# Nanobody design against replication factor A protein 3

The target is replication factor A protein 3 from Komagataella.

Target sequence: MNAIRVDASVLGRFTTSPIKLIGKVVHHDSRTAQVESNGKVTVNLASERDEDLQNGYFYEFVGKVKDDGSVQEFSRTSMGNALDERALKVLVQQVHAHSELFY

Starting nanobody, numbered sequentially along the chain: QVQLVEYGGGSVQAGGYLRLSCVASGSTSNIFLTGWYRQAPGKERELVASILSSGSAFYADSVKGRFTISRDNAKNTVYLQMNSLKPEDTAVYYCAALWFGGGFRLYWGQGTQVTVSS

Co-folded model of the target and the binder:
């Protein structure tokens, strides 16, 4: 039901459920974005780009993990350019430490 | 703005005990998780235990049965009771808090040294 908060380090554990991924876009084109989220993730962008991505900016991607380990985006929300990457790593770690309450 | 201060570190012999306190001040009502991490020389900082505002607790396997995390909401304080201490528990212990309000923030204390001698 709820999307599971992940980063690159745990992505492969959740191939059958929706996920939410916060990360910084490092490169992008019309089809994909390369996202840093405690490791590198390729995000396959939705079929139409209604909003340009900006390198150096953080986004929350909601989507599903594909067989090749990339994420298929369903939606995204801009999170600005000033998020604390160490805080994001800790958040993901703690979500999975308390998994009975957050899954 | 949240400030975290750790108390209770020190030197003890193996088999001994210590109680750490993490006192939070500032905008503490938006803290939803407080955790204890530790960092031994030359190693990465690792999660030891954490507690949600609901009271649900997590423990790393290396400390289960020996350490207990608890909170006193009236004092904005989270405790780590460390029993049956071993030399491998020697580290700087850091309190961390995850805060969520208009944004998302991680706060750290300055750390307190725990030294367990054989």
């Amino acid at each position: 039901m709820n999307a599971i908060r992940v980063d690159a380090s745990v992505l492969g554990r959740f191939t059958t459920s929706p996920i939410k991924l916060i990360g910084k876009v490092v490169h992008h084109d019309s089809r994909t974005a390369q996202v840093e989220s405690n490791g590198k993730v390729t995000v396959n962008l939705a079929s139409e780009r209604d909003e340009d991505l900006q390198n150096g900016y953080f986004y929350e991607f909601v989507g599903k993990v594909k067989d090749d380990g990339s994420v298929q985006e369903f939606s995204r929300t801009s999170m600005g350019n000033a998020l604390d990457e160490r805080a994001l790593k800790v958040l993901v770690q703690q979500v999975h430490a308390h998994s009975e309450l957050f899954y | 703005q949240v400030q975290l201060v750790e108390y209770g570190g020190g030197s003890v012999q193996a088999g001994g005990y210590l109680r750490l306190s993490c006192v939070a001040s500032g905008s503490t009502s938006n803290i939803f998780l407080t955790g204890w991490y530790r960092q031994a020389p030359g190693k990465e900082r690792e999660l030891v235990a954490s507690i949600l505002s609901s009271g649900s607790a997590f423990y790393a396997d290396s400390v289960k049965g020996r350490f207990t995390i608890s909170r006193d909401n009236a004092k904005n304080t989270v405790y780590l009771q460390m029993n049956s201490l071993k030399p491998e528990d020697t580290a700087v212990y850091y309190c961390a808090a995850l805060w969520f309000g208009g944004g998302f923030r991680l706060y750290w204390g300055q750390g307190t040294q725990v030294t367990v001698s054989s």

All structures and binding effects described here are predicted by computation, not measured.

## 1. Positions 51 and 58

Changing the binder's isoleucine 51 to proline and phenylalanine 58 to tyrosine, both in CDR2, gives a far poorer predicted binder. Ile51 only grazes target His98, while Phe58 packs against target Ala97 and His98; the mutant has no reliable pose. Proline may distort the backbone, or the added hydroxyl may fit badly, but the two effects cannot be separated.

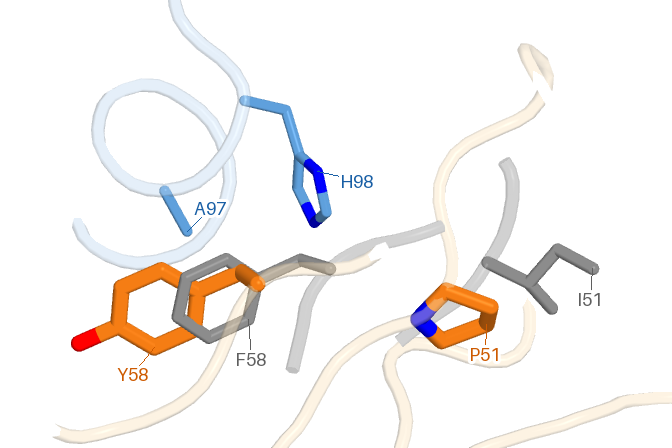
Isoleucine 51 to proline and phenylalanine 58 to tyrosine near Ala97 and His98, with old side chains gray, new ones orange and target residues blue. Only one of the repeated predictions is pictured each time, with dashes for its possible hydrogen bonds; the discussion ignores those that don't recur across predictions.

## 2. Position 104

With phenylalanine 104 changed to methionine in CDR3, the modelled interface improves. Met104 keeps the ring's contacts with target Ala87 and Leu91 and adds Leu88, perhaps because a flexible chain follows this nonpolar helix surface more closely.

Elsewhere, binder Phe32 gains packing on target Phe102, and binder Ser56 a hydrogen bond to target His98. Binder Leu52 and Leu98 lose their contacts with target Leu101 and Gln94, respectively. This mutant becomes the parent sequence.

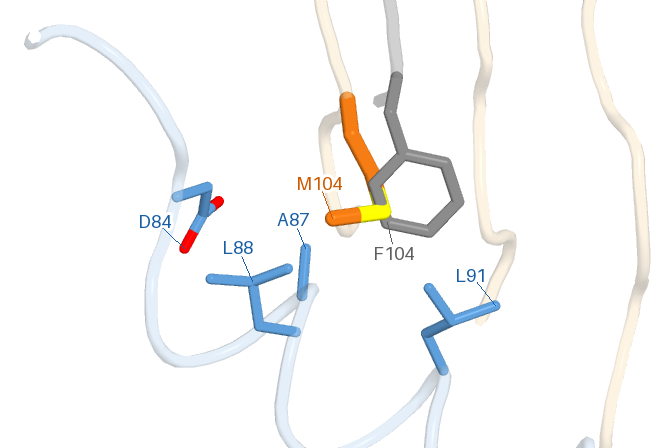
Phenylalanine 104 to methionine beside target Ala87, Leu88 and Leu91.

## 3. Position 56

Serine 56 to tyrosine, in CDR2, underperforms badly in silico. Ser56 hydrogen-bonds to target His98, and the mutant cannot be placed with confidence. Tyrosine carries its hydroxyl much farther from the backbone, probably too far to preserve that bond.

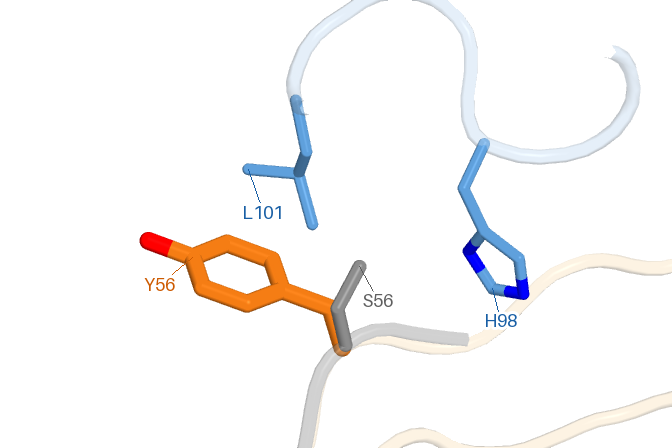
Serine 56 to tyrosine near target His98 and Leu101.

## 4. Position 106

When CDR3 leucine 106 changes to glutamine, the modelled interface deteriorates sharply. Leu106 lies against target Arg86, Ala87 and Val90, whereas the mutant finds no dependable binding position. A polar amide is likely a poor cover for this largely nonpolar patch.

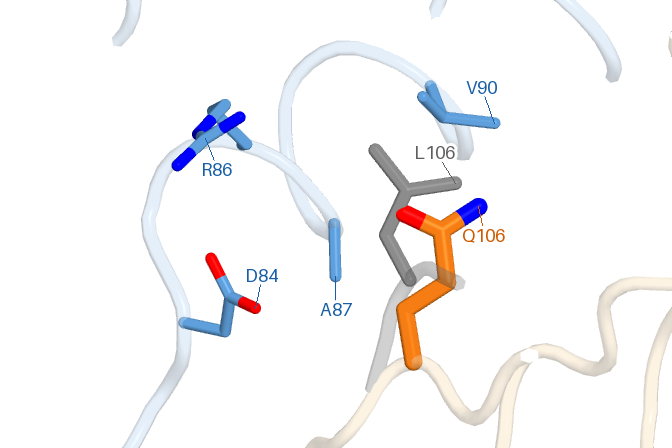
Leucine 106 to glutamine beside target Arg86, Ala87 and Val90.

## 5. Position 57

Alanine 57 to leucine, in CDR2, outperforms the parent sequence in silico and is carried forward. Both residues merely brush target His98, so the contacts do not explain the gain.

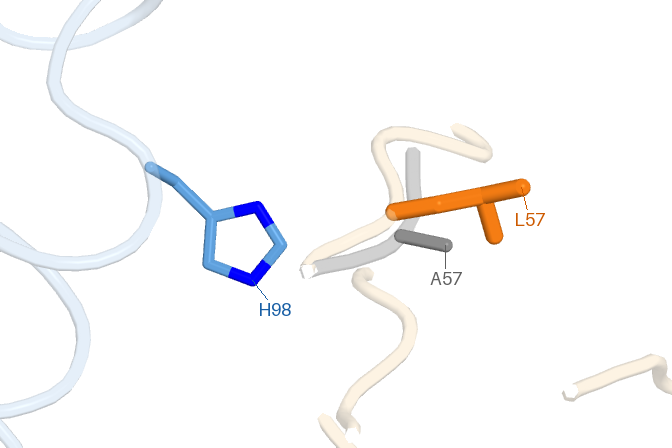
Alanine 57 to leucine near target His98.

## 6. Positions 52 and 106

Leucine 52 to tyrosine in CDR2, together with leucine 106 to isoleucine, makes a much poorer predicted binder. Leu52 packs on target His98 and Phe102, and Leu106 on target Arg86, Ala87 and Val90. No credible pose remains. Either tyrosine's bulk or isoleucine's branching next to the backbone could upset the fit.

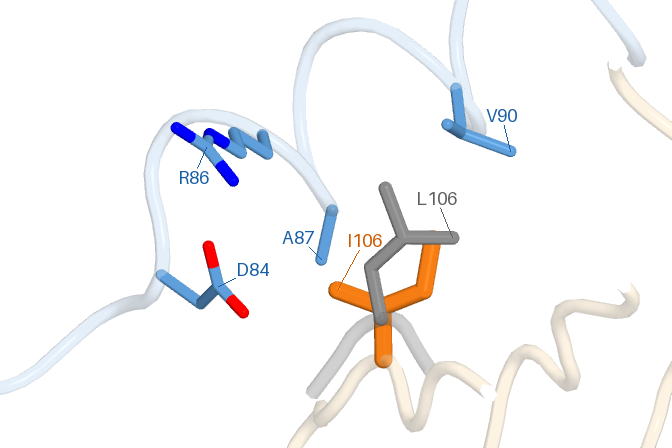
Leucine 106 to isoleucine beside target Arg86, Ala87 and Val90.

## 7. Positions 50 and 57

The modelled interface deteriorates severely with serine 50 to glutamate and leucine 57 to arginine. Ser50, in CDR2, hydrogen-bonds to target Gln94 and His98, while Leu57 is peripheral. The mutant's placement is uncertain. A longer, charged residue may not fit the serine's site, though the arginine could also contribute.

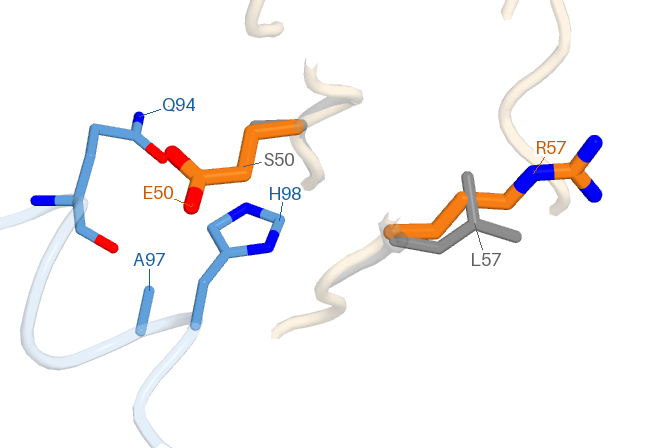
Serine 50 to glutamate and leucine 57 to arginine, laid onto the parent's pose near target Gln94, Ala97 and His98.

## 8. Positions 56 and 100

Pairing serine 56 to tyrosine with CDR3 phenylalanine 100 to valine underperforms by a wide margin in silico. Binder Phe100 has only a glancing contact with target Leu91, and the mutant lacks a trustworthy pose. Tyr56 alone has the same effect in mutant 3, so little can be learned about the valine.

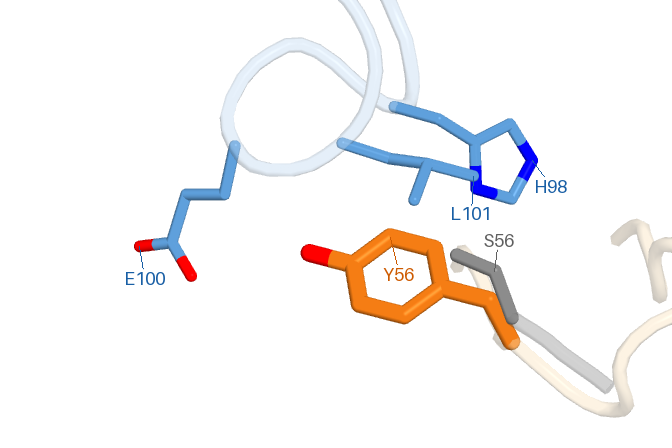
Serine 56 to tyrosine near target His98, Glu100 and Leu101.

## 9. Position 56

Serine 56 to leucine yields a far poorer predicted binder. Leucine cannot make the serine's hydrogen bond to target His98, and no convincing complex emerges. Together with the tyrosine result, this suggests that the site needs a small residue, a hydroxyl near the backbone, or both.

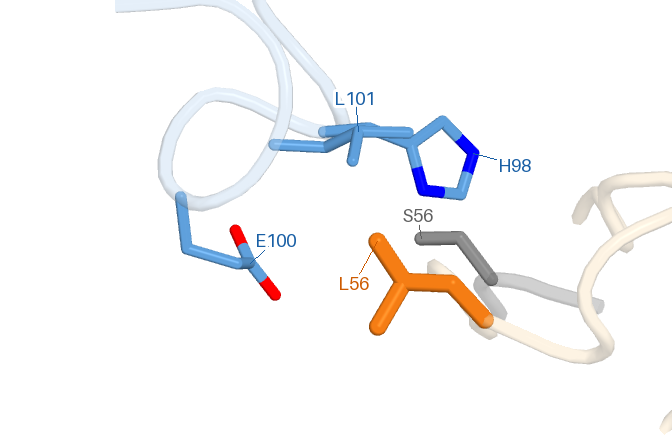
Serine 56 to leucine near target His98, Glu100 and Leu101.

## 10. Position 58

Changing phenylalanine 58 to leucine makes the modelled interface deteriorate. Leu58 still packs on target Ala97 and His98, but in the binder's framework Tyr37 loses its hydrogen bond to target Gln93, and Leu47 its packing on that residue.

Binder Phe32 trades target Phe102 for Leu91 and Val95, and binder Ser56 gains packing on target His98. The flat ring at position 58 may hold the binder in a more favorable orientation.

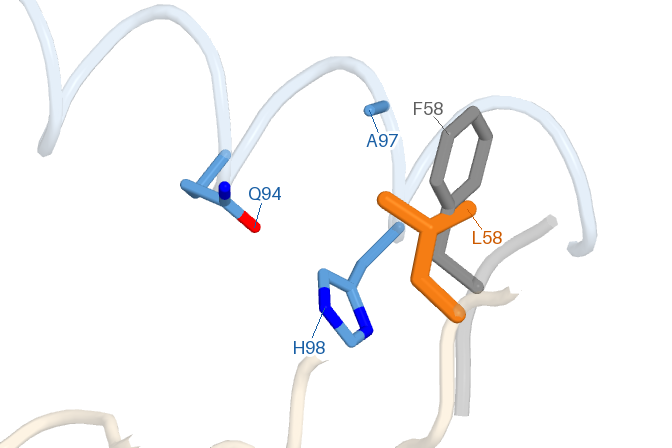
Phenylalanine 58 to leucine beside target Gln94, Ala97 and His98.

## 11. Positions 32 and 56

A mutant combining CDR1 phenylalanine 32 to methionine with serine 56 to threonine underperforms heavily in silico. In the parent sequence, Phe32 meets target Phe102 and Ser56 bonds to target His98; the mutant has no well-defined pose. Threonine keeps a hydroxyl, but its extra methyl may crowd the site, or the missing ring at 32 may be responsible.

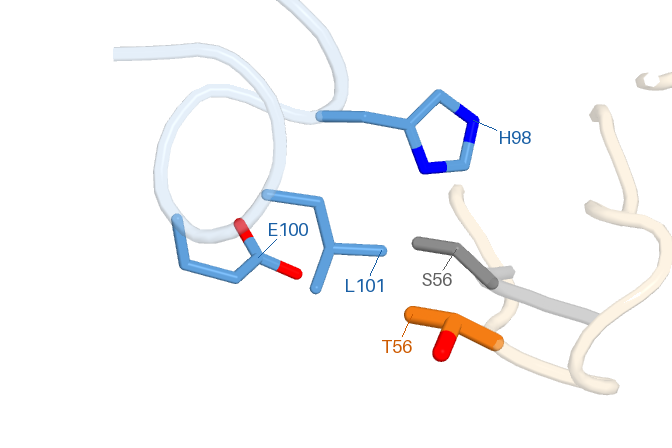
Serine 56 to threonine near target His98, Glu100 and Leu101.

## 12. Position 32

Phenylalanine 32 to isoleucine produces a poorer predicted binder. Phe32 packs against target Phe102, while Ile32 makes no lasting contact with the target. The shorter, branched side chain probably cannot replace a contact between two aromatic rings.

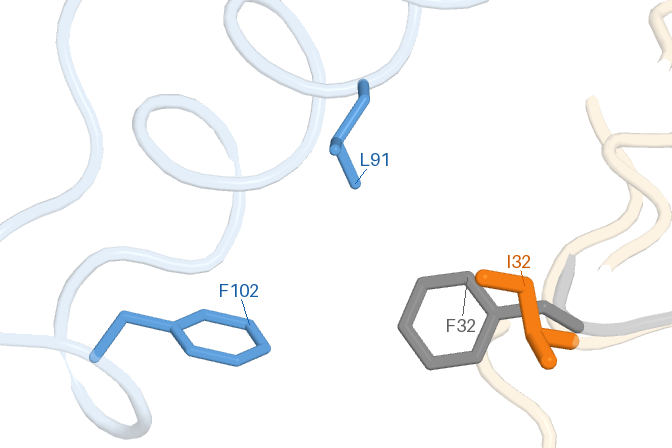
Phenylalanine 32 to isoleucine near target Leu91 and Phe102.

## 13. Positions 50 and 106

With serine 50 to arginine and leucine 106 to isoleucine, the modelled interface deteriorates drastically. The changes affect the hydrogen bonds to target Gln94 and His98 and the packing around target Val90, and the mutant cannot be reliably positioned. Arginine may be too large for the serine's site, but Ile106 also appears in mutant 6, so neither can be singled out.

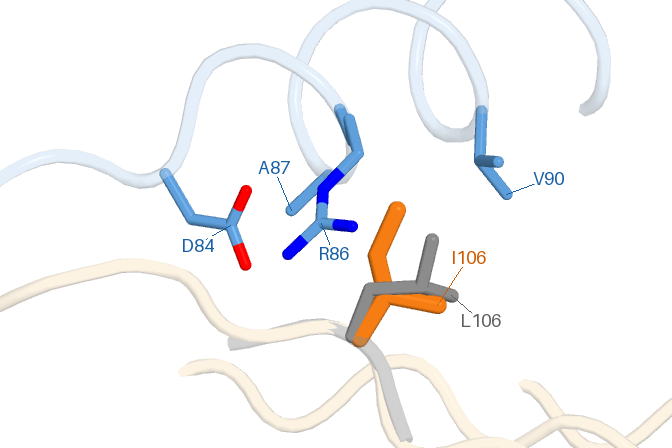
Leucine 106 to isoleucine, laid onto the parent's pose beside target Arg86, Ala87 and Val90.

## 14. Positions 58 and 98

Changing the binder's phenylalanine 58 to glutamine and CDR3 leucine 98 to valine gives a much poorer predicted binder. Phe58 covers target Ala97 and His98, and binder Leu98 covers target Ala87 and Leu91. No clear pose survives, plausibly because both changes remove nonpolar surface.

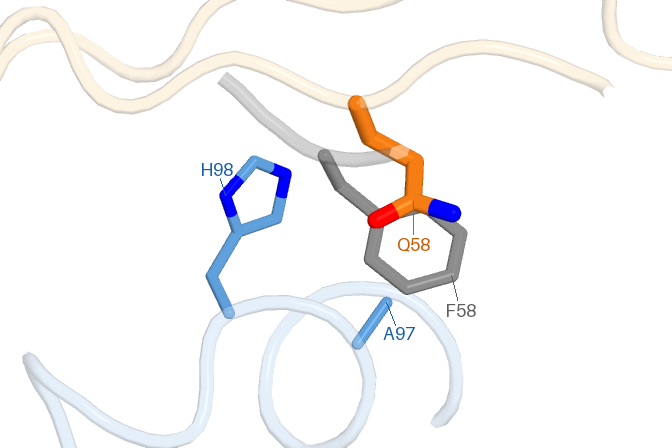
Phenylalanine 58 to glutamine beside target Ala97 and His98.

## 15. Positions 33 and 54

CDR1 leucine 33 to asparagine plus CDR2 serine 54 to asparagine underperforms in silico. Asn33 keeps the packing on target Gln94 and adds a hydrogen bond to it, while position 54 still only skims target Leu101. However, binder Tyr37 loses its bond to target Gln93, and binder Leu47 its packing on Gln94. The new bond apparently does not compensate.

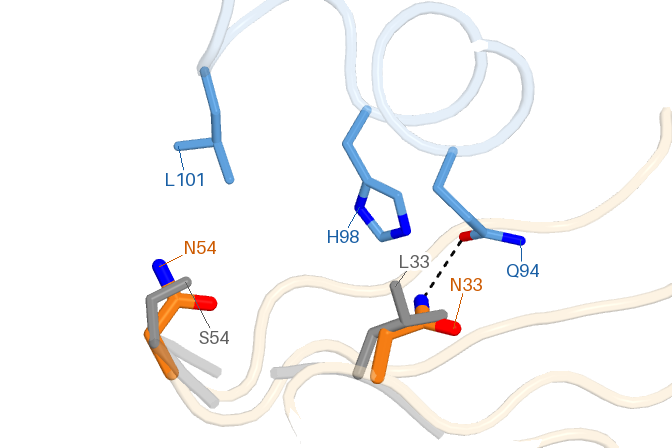
Leucine 33 and serine 54, each changed to asparagine, near target Gln94, His98 and Leu101.

## 16. Position 105

Arginine 105 to methionine, in CDR3, leaves the modelled interface essentially unchanged. Both side chains make only marginal contact with target Ala87, so the charge seems to matter little. The parent sequence keeps its arginine.

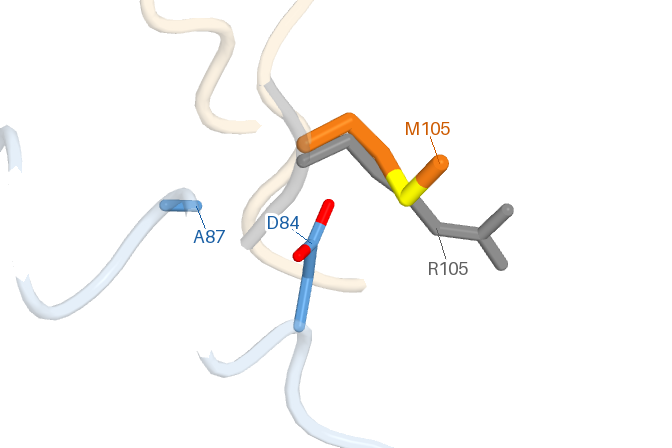
Arginine 105 to methionine near target Asp84 and Ala87.

## 17. Positions 30 and 33

Asparagine 30 to serine and leucine 33 to valine, both in CDR1, make a better predicted binder. Neither residue at position 30 contacts the target consistently, and Val33 packs on target Gln94 as leucine does. Binder Tyr37 gains packing on target Gln93, while binder Leu47 loses it on Gln94. The smaller valine may let the surfaces settle differently, but neither change is tested alone. Both enter the parent sequence.

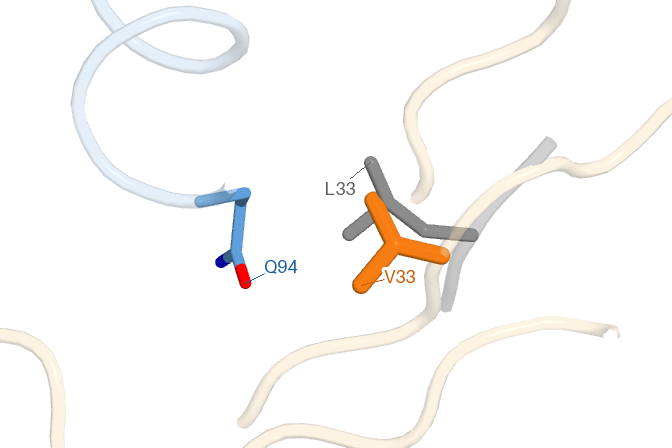
Leucine 33 to valine beside target Gln94.

## 18. Positions 54 and 106

Serine 54 to glutamate with leucine 106 to proline underperforms severely in silico. Ser54 hardly reaches target Leu101, whereas Leu106 rests on target Arg86, Ala87 and Val90. The mutant's pose is unresolved. Proline's short reach and rigid backbone are the likelier cause, although the new charge may also matter.

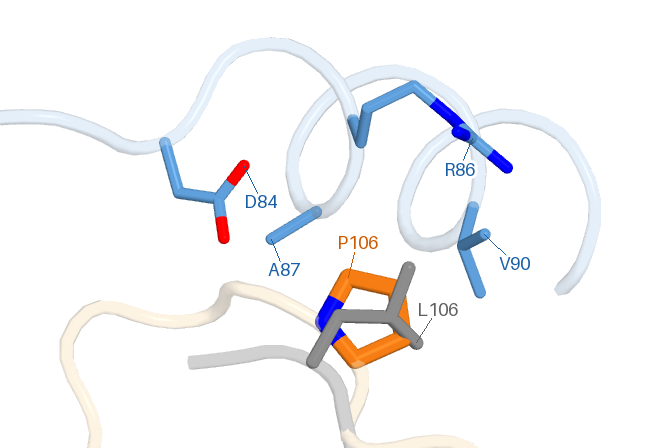
Leucine 106 to proline, laid onto the parent's pose beside target Arg86, Ala87 and Val90.

## 19. Position 52

On changing leucine 52 to asparagine, the modelled interface deteriorates greatly. Leu52 packs against target His98 and Phe102, and the mutant has no dependable pose. Asparagine is similar in shape but polar, which suggests that these rings favor a nonpolar partner.

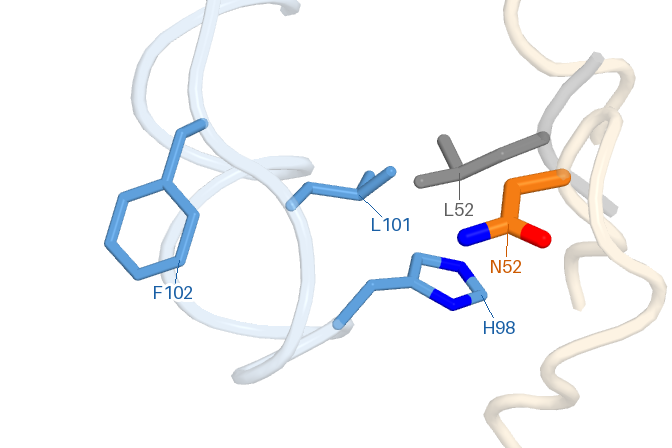
Leucine 52 to asparagine near target His98, Leu101 and Phe102.

## The final design and what the target favors

The best design is mutant 17, which carries asparagine 30 to serine, leucine 33 to valine, alanine 57 to leucine and phenylalanine 104 to methionine. It is a far better predicted binder than the starting nanobody, though its interface is modelled with only moderate confidence.

Final sequence: QVQLVEYGGGSVQAGGYLRLSCVASGSTSSIFVTGWYRQAPGKERELVASILSSGSLFYADSVKGRFTISRDNAKNTVYLQMNSLKPEDTAVYYCAALWFGGGMRLYWGQGTQVTVSS

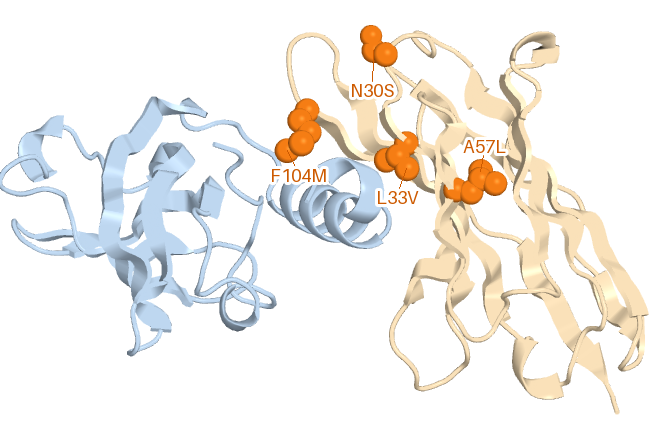
The final complex, with the target pale blue, the binder pale orange and the side chains that differ from the start as orange spheres.

The predictions favor nonpolar CDR3 side chains over the target's helical patch from Arg86 to Leu91: leucine at binder positions 98 and 106, and methionine over phenylalanine at 104. Near target Gln93 and Gln94, the favored design has Tyr37 hydrogen-bonding to both, with Val33 and Leu47 packing alongside.

Around target His98, the predictions favor small hydrogen-bonding serines at binder positions 50 and 56, flanked by Leu52 and Phe58. Binder Phe32 supplies an aromatic partner for target Phe102, and leucine is preferred to alanine at 57 for reasons the contacts do not reveal.

The clearest changes to avoid are bulky residues at 56, polar amides at 52 or 106, and aliphatic replacements for the rings at 32 and 58. Long charged residues at 50 and isoleucine or proline at 106 also look unfavorable in the predictions, but are tested only alongside other changes.